The antibody covers a surface made from both ends of its target, a DUF465 domain-containing protein from a Magnetococcales bacterium. An acidic stretch of helix and loop near the N-terminus lies beside the largely nonpolar end of the C-terminal helix.

Target: MGINHAVNEELLENNYQYKKLHEEHSAAERALKEESLRPAVDTSKIAQLKRRKLQLADKMKSIDAAF

Starting Fv: VH: EVQLVESGGGLVKPGGSLRLSCAASGFTFSDSRMHWVRQAPGKGLEWVSSINKGGDITYYADSVKGRFTISRDNSGNSLFLQMNSLRVEDTAVYYCAREYRISRGSGESDVEINWGQGTLVTVSS VL: QSVLTQTPSASGTPGQRVTISCSGSRSNPGRKVFYWFQQFPGAAPQLLIYRTKPASSGVPARFSGSKSDTSASLAISGLRSEDEAHYYCAATDFNRFRFVFGGGTKVTVL

The two are predicted to dock like this:
């Protein structure tokens, strides 16, 4: 599943909630990459991080729809 | 070529109702936010209402809230404004306006704004 | 509701620089994105400036915008007779998703 959604640059600059969600999504993405590179990958943590990224992306999409 | 054509204006008495339509062509209607903007004779522009791309989220100026309803039919490429409880101060040319935002990919966005030619609403006893 | 206050009129002779101001309300000055529209008599408005830049390549380079914390300005350098029109600033509040116009400025070319 592709979860790299197009970022709404106007909202990122001007909407506080959208900016916060984007920061959390980026943090989850970094955590996912970090875990994926470990010698002993925790597959449960990988699954949790993927679910969190989807939830954050869905919330961002809801705000974008208001726009 | 982007085209917006308003219709439904006319003469109505205070307390009456009118429904305005805006027919859109030359672009993917469902990719644009839509607006109604009015201009009283000899006066400035006044934002009236906006609607998101999906048609489920609407916004109104305080002066029209509770009396006007914006809607859209994305399959029929049309924008509407239902105007109830009309007042003399609602007399204006009503413009349909399109807002389309374009990402440039360098952290900047561009915008296209297109306007119809307007339809006149006159509220008079 | 937000209010944008514009200078009501401005004038100049051909070749001069004319500047039009637009001031926003105190309630939310740093969260607005500004527009400038040009309107000729009997015609619909047209987008001239988005933020501080011409909206398209069709807008003459002599039109430019600037912004401060609570205000925006439109400048016309090298004023021409065809620039005689009404100019409206507008702003979008991206937290409330509202749009608001200024009162307009009539530019006269002497």
């Amino acid at each position: 599943m592709g979860i790299n959604h197009a970022v709404n640059e106007e909202l990122l600059e001007n909407n506080y909630q959208y900016k916060k969600l984007h920061e959390e999504h980026s943090a989850a993405e970094r955590a996912l990459k970090e875990e994926s590179l470990r010698p002993a990958v925790d597959t449960s943590k990988i699954a949790q991080l993927k679910r969190r990224k989807l939830q954050l992306a869905d919330k961002m999409k809801s705000i974008d729809a208001a726009f | 070529e982007v085209q917006l054509v308003e219709s439904g204006g006319g003469l109505v008495k205070p307390g009456g109702s009118l429904r305005l339509s805006c027919a859109a062509s030359g672009f993917t209607f469902s990719d644009s936010r839509m607006h109604w903007v009015r201009q009283a004779p000899g006066k400035g522009l006044e934002w009236v209402s906006s609607i998101n791309k999906g048609g489920d989220i609407t916004y109104y100026a305080d002066s029209v809230k509770g009396r006007f309803t914006i809607s859209r039919d994305n399959s029929g490429n049309s924008l509407f404004l239902q105007m109830n409880s009309l007042r003399v101060e609602d007399t204006a040319v009503y413009y349909c306006a399109r807002e389309y935002r374009i990402s440039r990919g360098s952290g900047e966005s561009d915008v296209e704004i297109n306007w119809g030619q307007g339809t006149l609403v006159t509220v008079s006893s | 509701q937000s209010v944008l206050t514009q200078t009501p009129s401005a004038s100049g002779t051909p070749g001069q620089r004319v500047t039009i101001s637009c001031s926003g309300s105190r309630s939310n000055p740093g969260r607005k994105v500004f527009y400038w529209f040009q309107q000729f008599p009997g015609a619909a408005p047209q987008l001239l400036i988005y933020r501080t830049k011409p909206a398209s390549s069709g807008v003459p380079a002599r039109f430019s915008g600037s912004k401060s914390d609570t205000s925006a300005s439109l400048a016309i350098s090298g004023l021409r007779s065809e620039d005689e029109a009404h100019y409206y600033c507008a702003a979008t509040d991206f937290n409330r998703f509202r749009f608001v116009f200024g009162g307009g400025t009539k530019v006269t070319v002497l």

Antibody residues carry HC or LC, for heavy or light chain, and are numbered sequentially along each chain. Residues without a prefix belong to the target, where the site runs from V7 to Q17 and from I63 to F67. All structures and changes in binding here are computational predictions, with nothing measured at the bench. The starting Fv, which the model cannot place reliably on the target, is the first template, meaning the best design so far and the one each new design is built on and compared with.

## Design 1

LC F97→Q, in CDR-L3, scores below the template. An aromatic ring gives way to a polar amide, but neither version docks convincingly, so no particular contact can be blamed. The template stays.

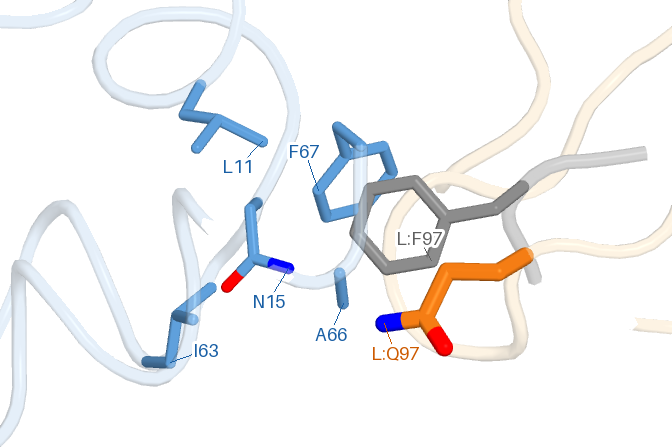
LC F97→Q near target L11, N15, I63, A66 and F67, with the old side chain in gray, the new one in orange and target residues in blue. In every panel, a dashed line is a polar contact in that particular model; some don't hold up in repeat predictions, and the text doesn't count them.

## Design 2

With HC Y59→W in CDR-H2 and LC F94→A in CDR-L3, predicted affinity decreases. One ring grows and the other disappears. The placement is still uncertain and the two effects cannot be separated; neither replacement is kept.

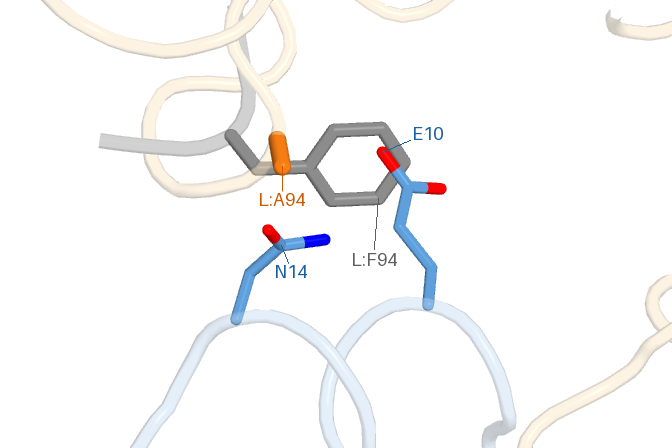
LC F94→A near target E10 and N14, with the old binder laid onto the new pose.

## Design 3

HC S103→Q in CDR-H3, together with LC F97→N, scores level with the template. Both positions receive amides, and there is still no trustworthy complex to interpret. The effects could be negligible or could cancel, and the starting Fv remains the template.

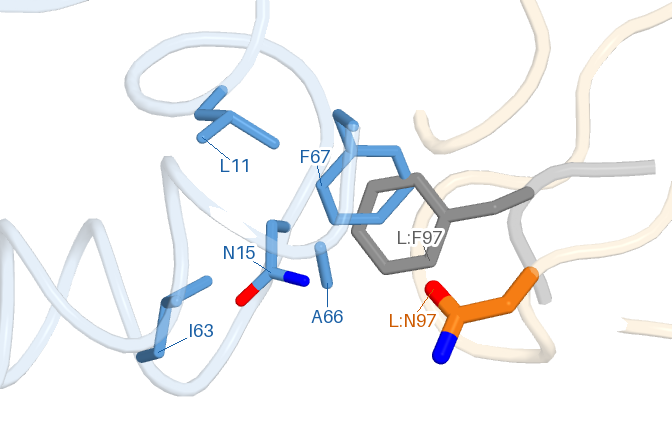
LC F97→N near target L11, N15, I63, A66 and F67.

## Design 4

HC S109→T, in CDR-H3, increases predicted affinity. The Fv now settles into a defined position, with the threonine resting against E10. Threonine keeps the serine hydroxyl and adds a methyl group, which may both stiffen the loop and offer the glutamate more surface. This becomes the template.

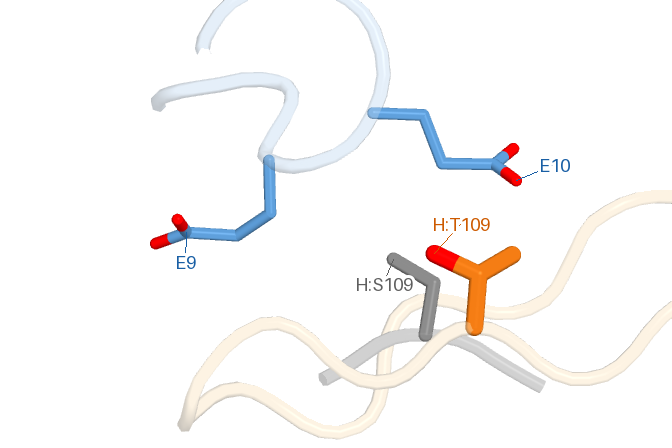
HC S109→T beside target E9 and E10.

## Design 5

HC G107→R, also in CDR-H3, leaves the score essentially unchanged. The glycine only grazes E9, and so does the arginine. An opposite charge looks attractive here, but no salt bridge forms, and the replacement is not kept.

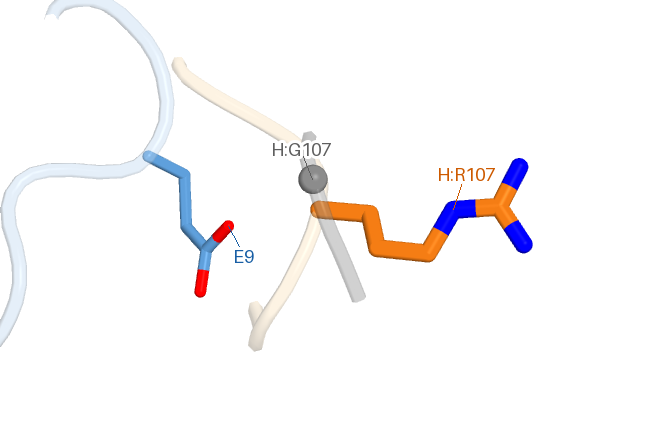
HC G107→R beside target E9.

## Design 6

The pair HC I57→V and HC S103→Q scores above the template. In CDR-H2, the isoleucine lay against A65, whereas the smaller valine lies against A66. In CDR-H3, the serine made no lasting contact, but the glutamine hydrogen-bonds to the backbone of V7 and E9 and leans on N8 and E9. Its longer reach and amide group suit exposed main chain.

Meanwhile HC Y59 gains a hydrogen bond to the A66 backbone, and HC K53 loses its packing and main-chain hydrogen bond with F67. The glutamine offers the more obvious explanation, although the valine may contribute. Both are carried forward.

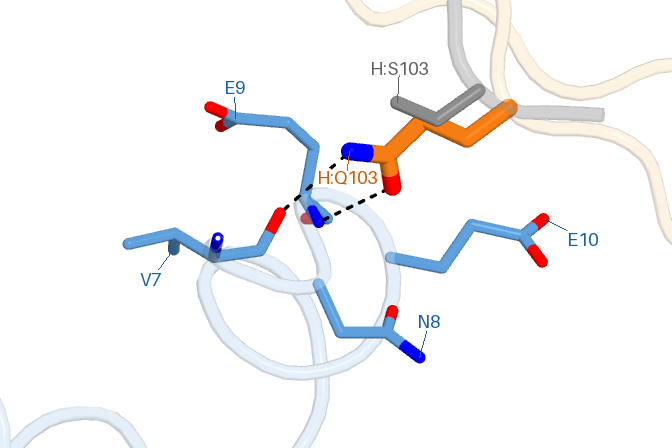
HC S103→Q beside target V7, N8, E9 and E10.

## Design 7

Predicted affinity decreases with HC T109→A and LC Y50→G. The alanine only brushes E10, where the threonine sat firmly, and glycine at the LC framework position loses the tyrosine's hydrogen bond to the same glutamate. LC R31 trades its packing with Y16 for a salt bridge to E13, apparently without making up the difference. Stripping partners from E10 is the likely cost, though how it divides between the replacements is unknown. The template is retained.

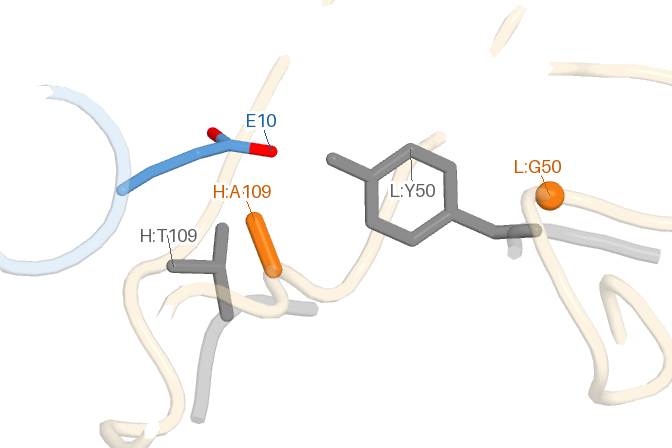
HC T109→A and LC Y50→G around target E10.

## Design 8

Combining HC I102→R with LC R31→S gives a design that scores above the template. The CDR-H3 position has no persistent contact as either isoleucine or arginine. In CDR-L1, the original arginine hydrogen-bonded to the E13 backbone and lay against N14 and Y16, but also brought positive charge close to K19. The serine just skims N14.

Relief of that repulsion may outweigh the lost contacts, or the new HC arginine may act at a distance on this acidic surface. Both replacements enter the template.

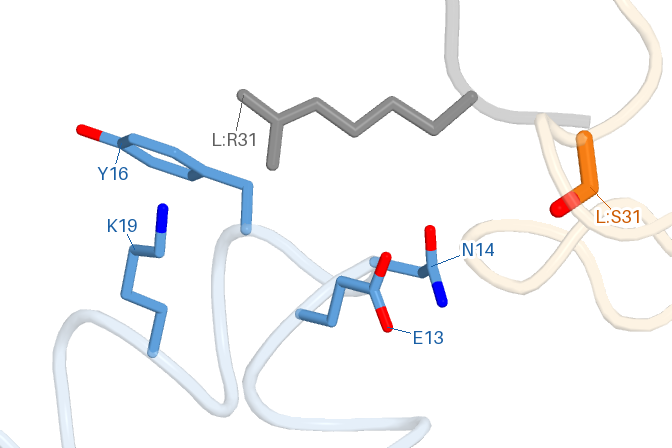
LC R31→S near target E13, N14, Y16 and K19.

## Design 9

HC Q103→G with HC I113→Y, both in CDR-H3, scores below the template. Glycine gives up the hydrogen bonds to the V7 and E9 backbone and the packing against E9, while HC position 113 stays off the target with either side chain. This supports a role for the glutamine, although the tyrosine could also disturb the loop. Neither is kept.

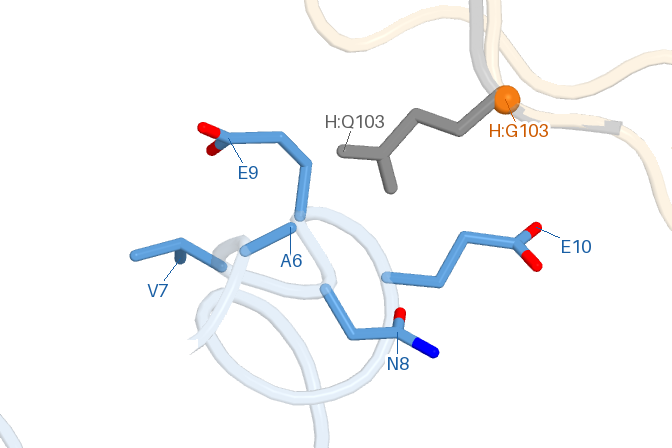
HC Q103→G beside target A6, V7, N8, E9 and E10.

## Design 10

After LC T92→L and LC R98→T, both in CDR-L3, predicted affinity increases. The threonine at LC position 92 hardly reached F67, and the leucine now sits against it. LC position 98 does not engage the target before or after.

Their neighbors gain contacts too, LC F94 with L11 and LC F97 with I63. The loop appears to seat better on the nonpolar patch, and either replacement could be responsible. This is the new template.

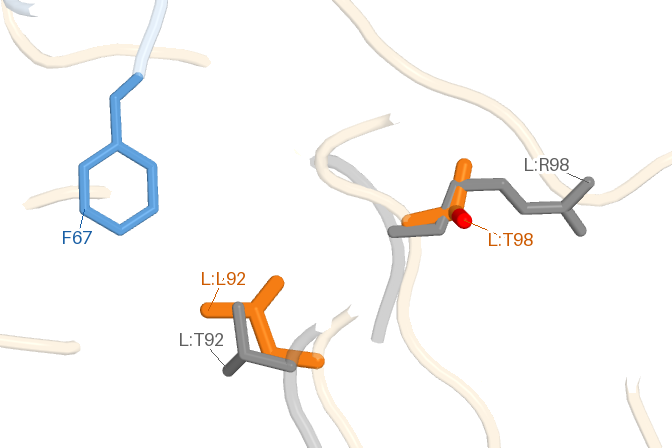
LC T92→L and LC R98→T, with target F67.

## Design 11

HC R33→F, in CDR-H1, decreases predicted affinity. The arginine both lay against F67 and hydrogen-bonded to its backbone. Phenylalanine keeps the packing but has no side-chain donor, and LC F94 also loses contact with L11. Matching ring with ring seems insufficient where the target's main chain needs a polar partner, so the arginine stays.

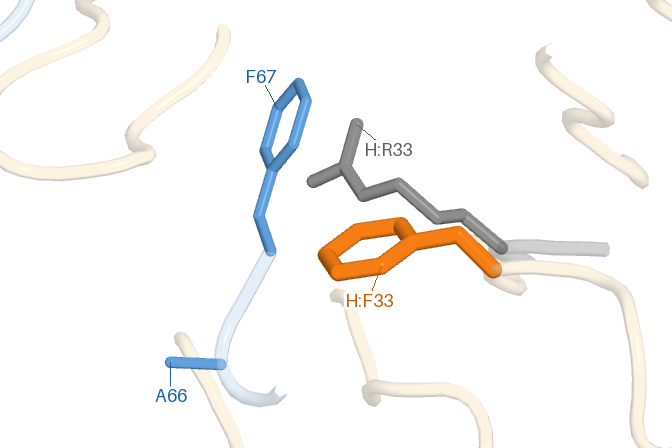
HC R33→F beside target A66 and F67.

## Design 12

LC K32→L in CDR-L1 and LC F99→M in CDR-L3 together score above the template. Neither position contacts the target consistently, before or after. Elsewhere, HC N52 gains packing against A66 and LC Y50 against E10. An indirect adjustment of the loops is plausible, but the contacts do not reveal how it happens. Both are carried forward.

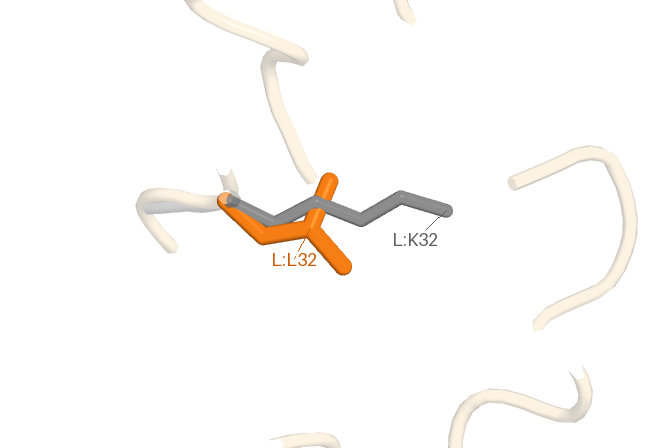
LC K32→L, with no target residue close enough to be drawn.

## Design 13

With HC N52→L and LC Y50→F, the design scores far below the template. The CDR-H2 asparagine hydrogen-bonded to the A65 backbone and rested on A66, and the tyrosine both hydrogen-bonded to E10 and lay against it. The new side chains are of similar size but can form neither bond, and the model no longer finds a reliable placement. These polar groups, one at each end of the target sequence, probably help locate the Fv, though either loss could dominate. The template stands.

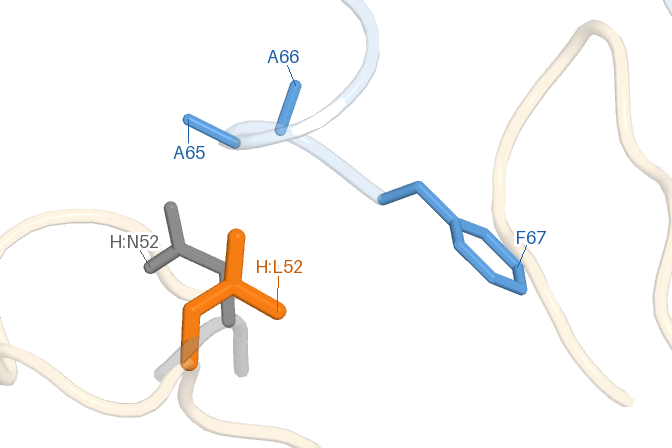
HC N52→L beside target A65, A66 and F67.

## Design 14

Predicted affinity decreases for LC N28→L plus LC F97→L. In CDR-L1, a glancing contact with Y16 disappears. In CDR-L3, the phenylalanine spanned L11, I63 and F67, bridging the two target segments, whereas leucine reaches only F67. That lost span is the likelier cause, though it is not tested alone. Neither replacement is kept.

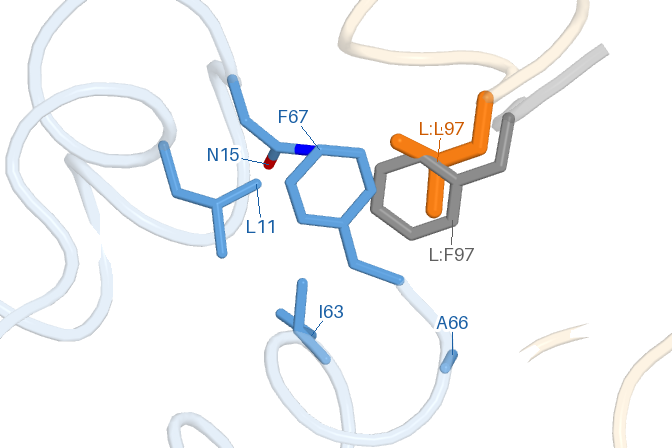
LC F97→L among target L11, N15, I63, A66 and F67.

## Design 15

LC L92→T, which restores the original residue, scores on a par with the template. Threonine now lies against F67 as the leucine did, and LC F97 picks up contact with A66. Leucine is therefore dispensable in this setting. That hints that LC R98→T mattered in design 10, although the surroundings have changed since. The template keeps its leucine.

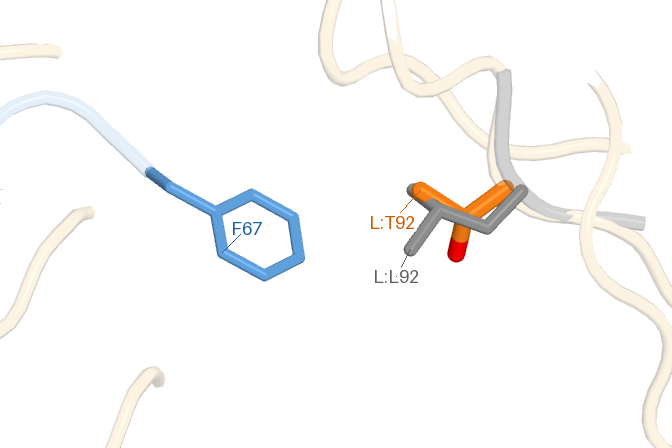
LC L92→T beside target F67.

## The resulting complex

Design 12 is the best overall, scoring far above the starting Fv with a confidently predicted interface. It carries HC I57→V, HC I102→R, HC S103→Q and HC S109→T, along with LC R31→S, LC K32→L, LC T92→L, LC R98→T and LC F99→M.

Final Fv: VH: EVQLVESGGGLVKPGGSLRLSCAASGFTFSDSRMHWVRQAPGKGLEWVSSINKGGDVTYYADSVKGRFTISRDNSGNSLFLQMNSLRVEDTAVYYCAREYRRQRGSGETDVEINWGQGTLVTVSS VL: QSVLTQTPSASGTPGQRVTISCSGSRSNPGSLVFYWFQQFPGAAPQLLIYRTKPASSGVPARFSGSKSDTSASLAISGLRSEDEAHYYCAALDFNRFTMVFGGGTKVTVL

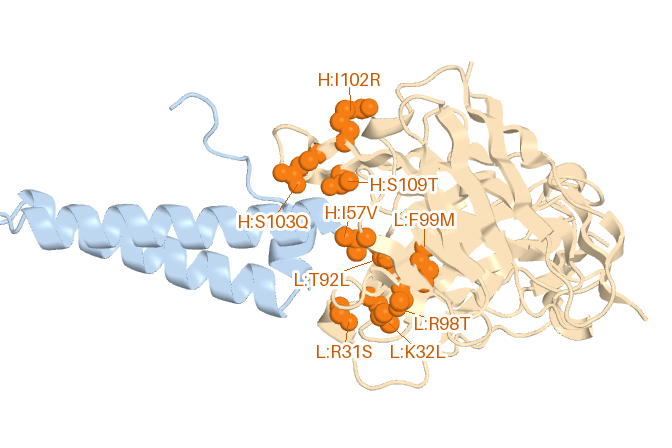
The whole final complex, with the target in pale blue, the binder in pale orange and side chains that differ from the start as orange spheres.

## What the target asks of a binder

The predictions favor surrounding E10 with hydroxyls and positive charges. HC T109 and LC Y50 hydrogen-bond to it, while HC R101 and LC R51 form salt bridges, the latter also with E13. Those two arginines were never varied, so their importance is inferred from the structure.

Exposed target backbone appears to want polar side chains: HC Q103 for V7 and E9, LC N95 for N14 and Y16, HC N52 for A65, HC Y59 for A66 and HC R33 for F67. The nonpolar patch of L11, I63 and F67 suits large aromatic rings, supplied by LC F94 and LC F97, while LC position 92 accepts leucine or threonine.

The predictions argue against exchanging these hydrogen-bonding groups for nonpolar ones, trimming the side chains around E10 or shrinking the CDR-L3 rings. Positive charge near K19 may also be best avoided, and an arginine that merely passes close to E9 brings no predicted gain.